# A minibinder against a Paenibacillaceae 8-oxo-dGTP diphosphatase

The binder covers a loop-rich surface of this 8-oxo-dGTP diphosphatase. One loop offers exposed backbone to the binder's first strand, while another loop and a neighbouring nonpolar patch, edged with charged residues, meet its second helix.

Target sequence: MNRFSLHCAVNLILLQGKKVLLLQRKQTGFSDGLFGVAGGHVEGKEPAKSALIREVQEEINIQLAPKQLDLVVSVHRKLEHSEYIDLFFTSDSWSGDLRNNEPHKHNCYAWYPINDLPRETMPLVQDAIQSYLKGINYFEMGWDF

Starting binder: MDNENVSEEDKRYLEENPDALYADWAESLEEAEDTASEYRQRGFEVRVFKLPPGKEGYNVYVK

Modelled complex:
């Protein structure tokens, strides 16, 4: 008997005062990218927080402990071929020197006012941050159309 | 230059569409179609290009 399964992604809302860290995707040569947050897929055989800690170290060179991460928004997305649970964690403390460890994948990273994000921010990230600010800890996308 | 995962089709599209934004890399066509469908529902035009020979995945652009 095969049970339904879905993907899990983990995302960091890294805070410094009233600002959040965004990363701009890079397409070398020509195109500006959308802004997102550090994160990635849960690969299995690991807790969600461990997956986020691993991805964050790889992408922006900082160290986080599990107790520094607070789950604040969860999203159930229905896509054409798959479904996702997207977990958004906040943190306002870390160790290590924050830097762009993947300069071939990211144009830059920068701190933006959390209530005035760039227009080019990925819609999922915009929605999740808005929900966080409103204290809404769960929502669904793609289920209506 | 030398680390680009961009086909000639991507380059031509981007030259013709300077307002296009790089949205994501996708490992499979289904993943790219999921991304494309999500952005189209939000009113974006979306183009998907397979990476050059010897590379895996797809690039997704929105405008």
């Amino acid at each position: 008997m095969n049970r339904f399964s879905l993907h899990c992604a983990v995302n960091l809302i890294l805070l410094q005062g009233k600002k959040v860290l965004l990363l701009q995707r890079k397409q070398t040569g020509f195109s500006d990218g959308l802004f997102g947050v550090a994160g990635g897929h849960v690969e299995g055989k690991e807790p969600a927080k461990s997956a986020l800690i691993r991805e964050v170290q790889e992408e922006i060179n900082i160290q986080l402990a599990p107790k520094q991460l607070d789950l604040v928004v969860s999203v159930h997305r229905k896509l054409e071929h798959s479904e996702y649970i997207d977990l958004f964690f906040t943190s306002d403390s870390w160790s290590g020197d924050l830097r762009n460890n993947e300069p071939h994948k990211h144009n830059c990273y920068a701190w933006y006012p959390i209530n005035d994000l760039p227009r080019e921010t990925m819609p999922l990230v915009q929605d999740a941050i808005q929900s966080y600010l409103k204290g809404i800890n769960y929502f669904e996308m793609g289920w209506d159309f | 230059m030398d680390n680009e995962n961009v086909s000639e089709e991507d380059k031509r599209y981007l030259e013709e569409n300077p307002d296009a934004l790089y949205a994501d890399w996708a490992e499979s066509l289904e993943e790219a179609e999921d991304t494309a469908s999500e952005y189209r529902q939000r009113g974006f035009e979306v183009r998907v290009f397979k990476l050059p020979p010897g590379k895996e995945g797809y690039n997704v652009y929105v405008k």

All structures and binding effects here are model predictions, and experiments might show otherwise.

## Round 1: A20R/A23S

A20R/A23S is disfavored by the calculation relative to the starting design. The binder's Ala20, just before the first strand, makes a backbone hydrogen bond to target Ser31, whereas Arg20 finds no lasting partner. Binder residue 23 trades its backbone bond to target Arg25 for bonds to Ser31, Asp32 and Leu34. The pose shifts and the first helix loses contacts, which may outweigh the new bonds.

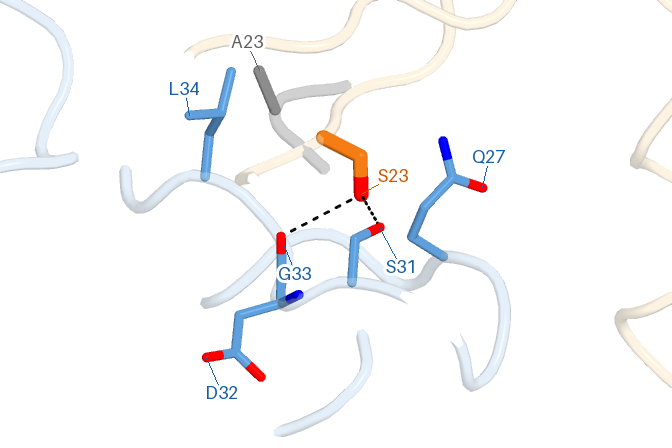
A23S near target Ser31, Asp32 and Leu34, with the old binder laid onto the new pose, the old side chain gray, the new orange and target residues blue. The close-ups each come from a single predicted structure, whose polar contacts are dashed; a bond that most other predictions lack is treated as absent in the text.

## Round 2: D34A

The calculation strongly disfavors D34A. Asp34, on the binder's second helix, lies against target Leu79 and His81 and hydrogen-bonds to Ser82 and the backbone of Glu80 and His81. Alanine cannot make those bonds, and the binder can no longer be placed reliably, suggesting that the carboxylate anchors it to this loop.

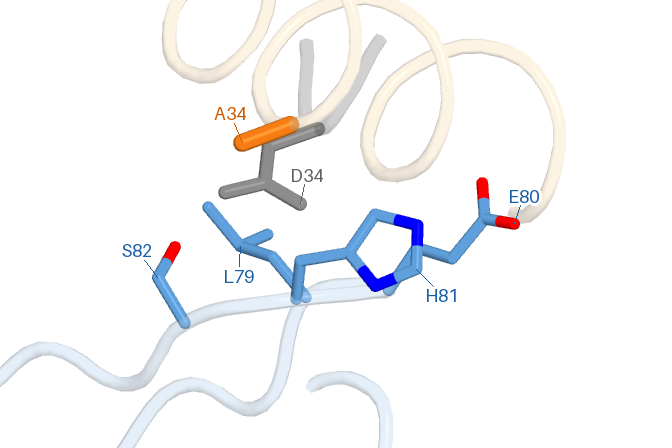
D34A beside the target loop from Leu79 to Ser82.

## Round 3: Y22F/Q41W

Y22F/Q41W is favored by the calculation and becomes the best design so far. On the binder's strand, Phe22 keeps tyrosine's packing against target Arg25, Lys26 and Gln27 and its backbone pairing with Asp32 and Leu34. On the second helix, Gln41 only grazes target Gly142, whereas Trp41 rests against Met141. Binder Glu38 also reaches that methionine, and binder Ser37 gains a hydrogen bond to the target's Glu80 backbone. Covering methionine with an indole plausibly helps, but neither replacement is tested alone.

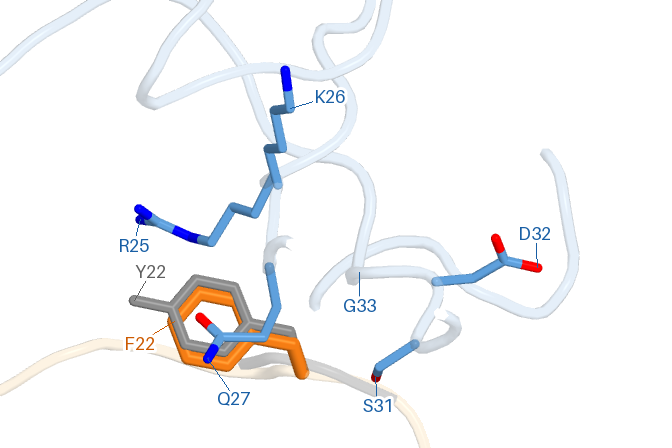
Y22F with target Arg25, Lys26, Gln27 and Asp32.

## Round 4: L21D/A23I

Against this new best, L21D/A23I is strongly disfavored. The strand's Leu21 lies against target Asp32, Leu34 and Glu120; aspartate gains a salt bridge to target Arg119 but brings its negative charge near Glu120. Binder Ile23 bonds through its backbone to target Leu34 instead of Arg25, and binder Phe22 loses some packing. Both repulsion and a disturbed strand could contribute.

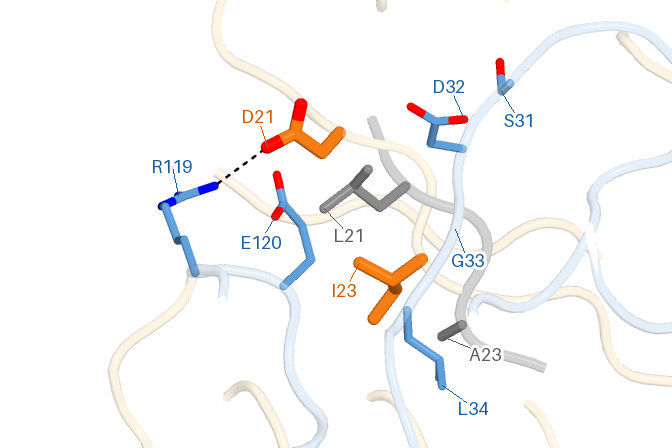
L21D/A23I with target Asp32, Leu34, Arg119 and Glu120.

## Round 5: E33N/R42N

E33N/R42N, on the second helix, is disfavored by the calculation. Binder Asn33 removes a like-charge approach to target Glu80 but gives up a hydrogen bond to His81. Binder Asn42 still touches target Pro123, without arginine's salt bridge to Asp127 or its contact with Met141. The binder's Glu38 and Trp41 also leave that methionine, so poorer coverage of the patch may be part of the cost.

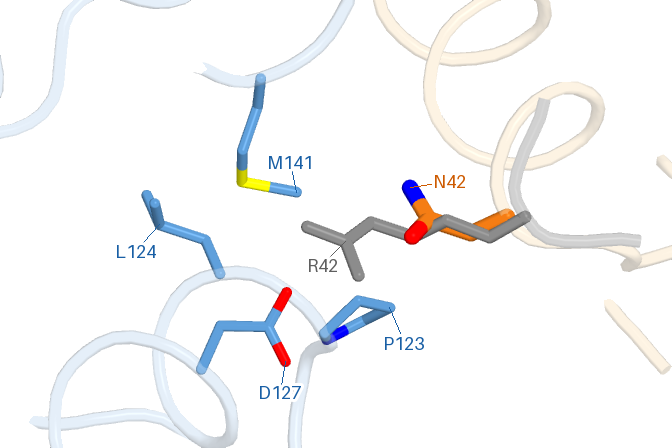
R42N facing target Pro123, Asp127 and Met141.

## Round 6: E33M/D34G

The calculation heavily disfavors E33M/D34G. Both binder side chains that hydrogen-bond around target His81 are gone, and no dependable binding arrangement emerges. Judging from round 2, losing Asp34 could be enough, and glycine may also loosen the helix.

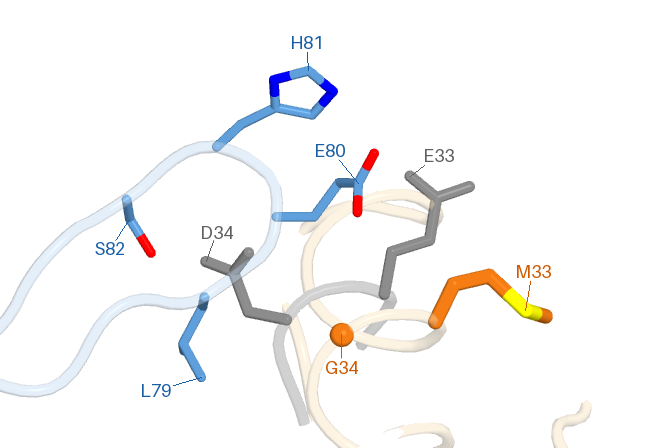
E33M/D34G beside target Leu79, Glu80, His81 and Ser82.

## Round 7: L14W/Y39I

L14W/Y39I comes out disfavored. On the binder's first helix, Leu14 contacts target Ser31, while tryptophan contacts Phe30. On the second, Tyr39 spans target Leu34 and Pro123, which the shorter isoleucine scarcely reaches. Binder Phe44 also loses that proline, so thinner nonpolar packing is a reasonable, though unisolated, explanation.

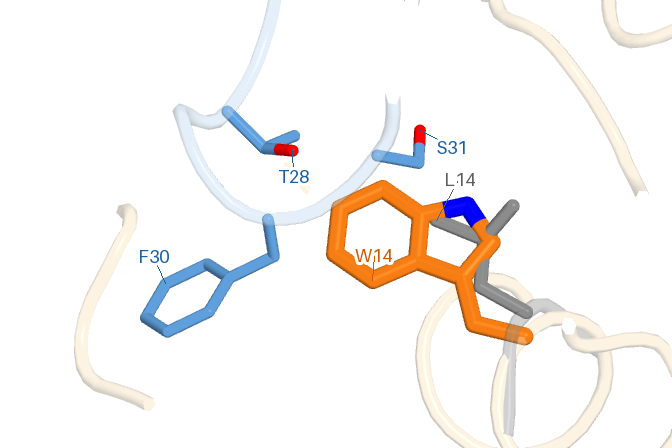
L14W near target Thr28, Phe30 and Ser31.

## Round 8: V6S/S37Q

V6S/S37Q is disfavored by the calculation. Val6, in a binder loop, only brushes target Gln27 and Thr28, and serine makes no persistent contact. Binder Gln37 keeps serine's packing and hydrogen bond at target Glu80. These small differences do not explain the result.

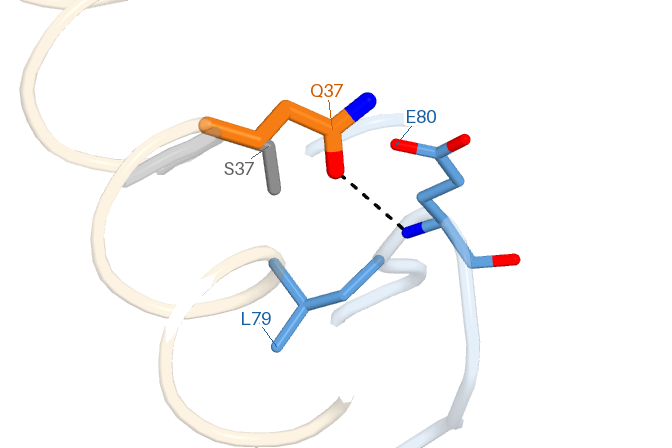
S37Q beside target Leu79 and Glu80.

## Round 9: S37A/N59Q

The calculation disfavors S37A/N59Q by a wide margin. Binder Ala37 lacks the hydroxyl that bonds to the target's Glu80 backbone, and binder Trp41 loses target Met141. On the third strand, Gln59 hydrogen-bonds to target Gln27, which asparagine hardly reaches. The losses along the helix may outweigh that gain, although the two replacements cannot be separated.

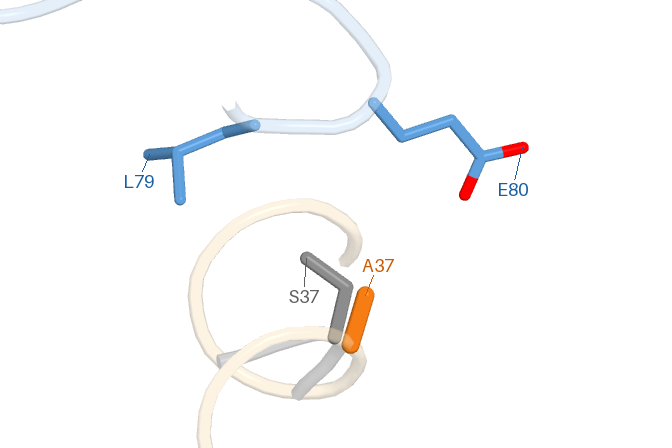
S37A beside target Leu79 and Glu80.

## Round 10: D34I/R42L

D34I/R42L is strongly disfavored. These nonpolar replacements on the second helix can reproduce neither Asp34's hydrogen bonds to the target loop nor Arg42's salt bridge to target Asp127. The binder's placement becomes uncertain, as it does when Asp34 alone is lost, so little can be inferred about Leu42.

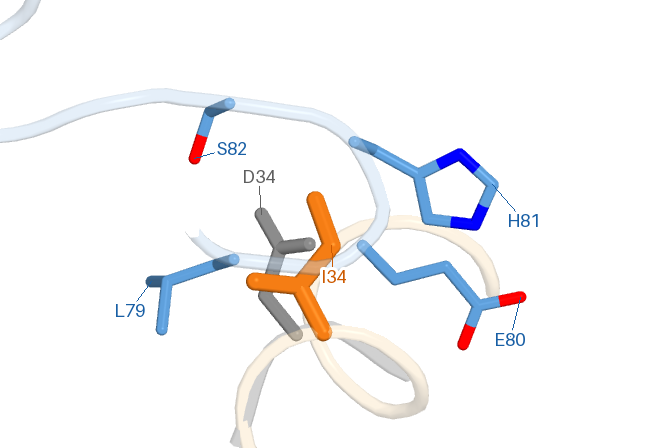
D34I near target Leu79 to Ser82, with the variant laid onto the earlier design's pose.

## Round 11: E30G/E38M

E30G/E38M is sharply disfavored by the calculation. Glycine at binder position 30 nearly abandons glutamate's contact with target His81 and may destabilize the second helix. Binder Met38 preserves packing against target Leu79 and Met141 but forfeits the salt bridge to Arg77. That charge pair may matter, though the glycine could share the blame.

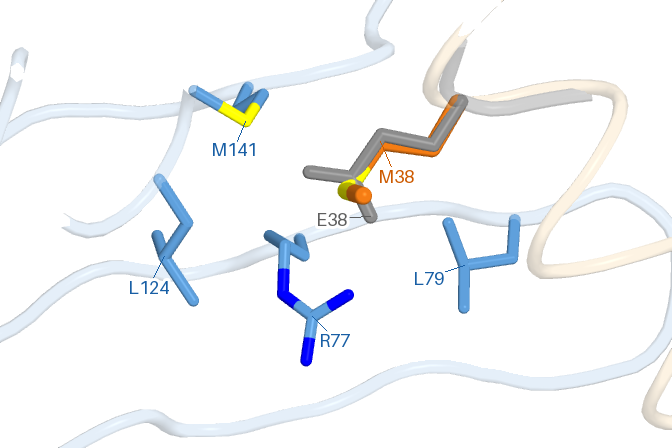
E38M among target Arg77, Leu79, Leu124 and Met141.

## Round 12: L21H/F22S

The calculation disfavors L21H/F22S. Binder His21 keeps leucine's contacts with target Leu34 and Glu120 and hydrogen-bonds to the Asp32 backbone. Binder Ser22 loses the ring's packing along target Arg25 to Gln27 and retains backbone pairing only with Leu34. The salt bridge from binder Asp24 to target Arg25 also disappears, suggesting that the ring helps seat the strand.

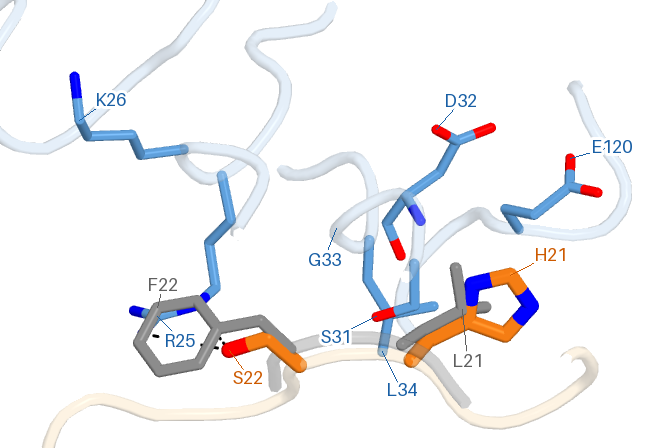
L21H/F22S with target Arg25, Lys26, Asp32, Leu34 and Glu120.

## Round 13: L21N

L21N is neither favored nor disfavored, and is not kept. Binder Asn21 still contacts target Leu34, loses Glu120 and hydrogen-bonds to the Asp32 backbone. A neutral polar residue thus seems acceptable here, which points toward the charge or Ile23 in round 4, and toward Ser22 in round 12.

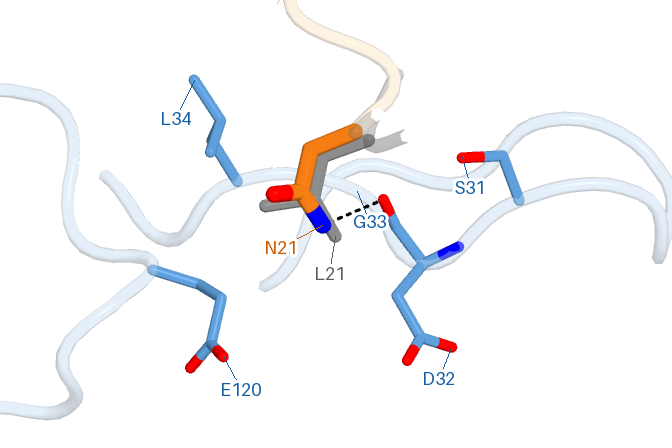
L21N near target Asp32, Leu34 and Glu120.

## Round 14: R42Y

R42Y is favored by the calculation and is carried into the best design so far. Like arginine, binder Tyr42 contacts target Pro123 and Met141, but it meets Asp127 with a hydrogen bond in place of a salt bridge. This single replacement earns the credit, probably because a rigid ring suits the nonpolar patch while its hydroxyl still satisfies the aspartate.

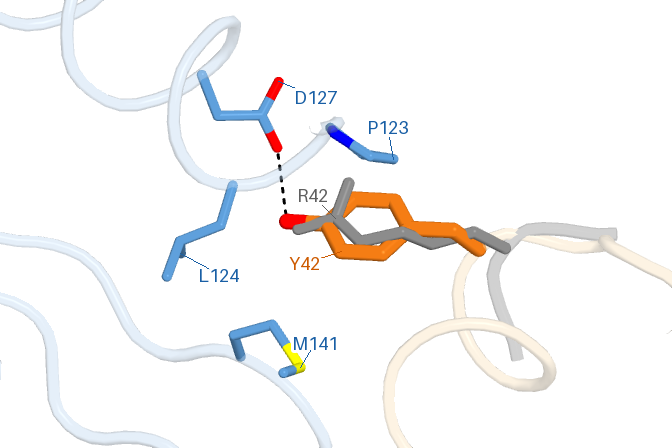
R42Y facing target Pro123, Asp127 and Met141.

## Round 15: D34Y

The calculation strongly disfavors D34Y. Aspartate's hydrogen bonds to target Glu80, His81 and Ser82 give way to a complex with no well-defined arrangement. Tyrosine's hydroxyl, at the end of a bulky ring, apparently cannot stand in for a compact carboxylate.

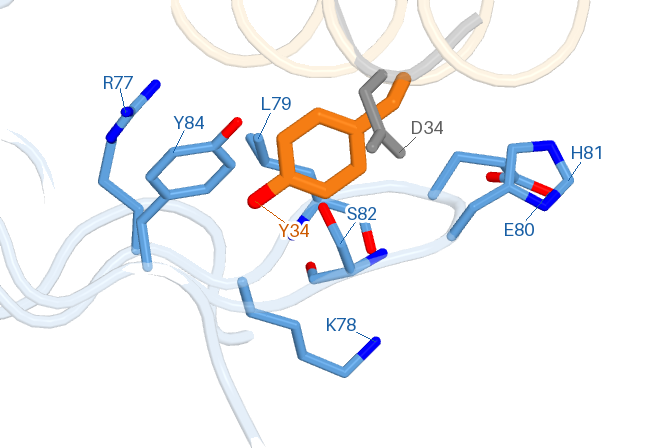
D34Y near target Arg77 to Ser82 and Tyr84, with the variant laid onto the earlier design's pose.

## Round 16: E30D

The calculation is essentially indifferent to E30D, and Glu30 stays. Either acid on the binder's second helix lies against target His81, so this contact seems to tolerate a slightly shorter side chain.

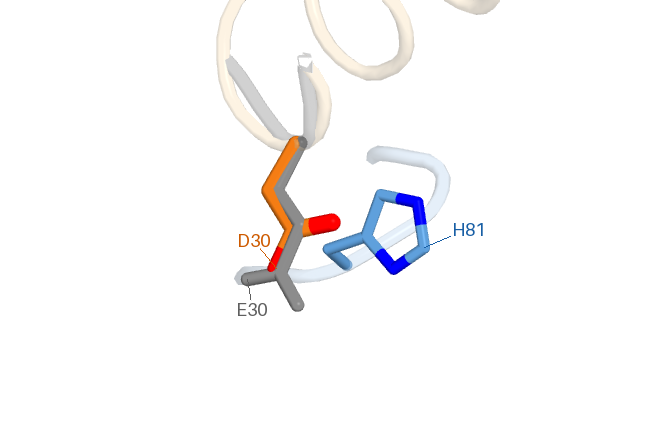
E30D beside target His81.

## The final design and what the target wants

The overall best design carries Y22F/Q41W/R42Y and is strongly favored over the start by the calculation.

Final binder: MDNENVSEEDKRYLEENPDALFADWAESLEEAEDTASEYRWYGFEVRVFKLPPGKEGYNVYVK

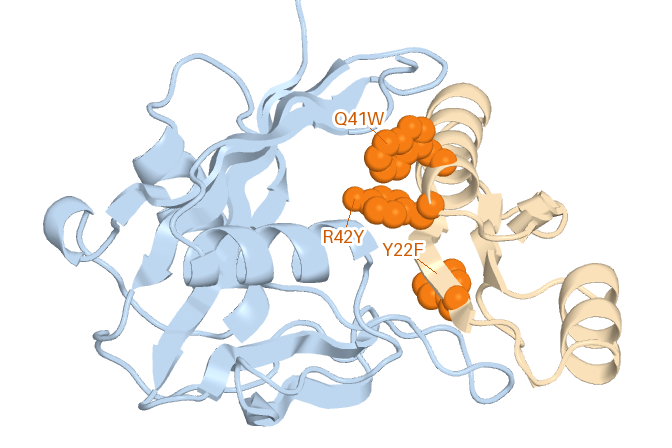
The final complex, with the target pale blue, the binder pale orange and the side chains changed by Y22F/Q41W/R42Y as orange spheres.

The predictions most clearly favor aspartate at binder position 34, hydrogen-bonded to the target's Glu80 to Ser82 loop. Further along that helix, they favor tyrosine at 42, covering target Pro123 and Met141 while bonding to Asp127. Paired replacements give less direct support for the binder's Trp41 and Tyr39 as broad packing surfaces, Glu38 as a partner for target Arg77, and Ser37 as a small hydrogen-bonding residue.

On the binder's first strand, the predictions favor an aromatic residue at 22, with its backbone paired to target Asp32 and Leu34. Binder position 21 accepts leucine or asparagine, and helix position 30 accepts either acid. The predictions argue against replacing Asp34 and, more tentatively, against an acid at 21, enlarging Ala23, or shrinking the binder's side chains at 22, 39 and 42.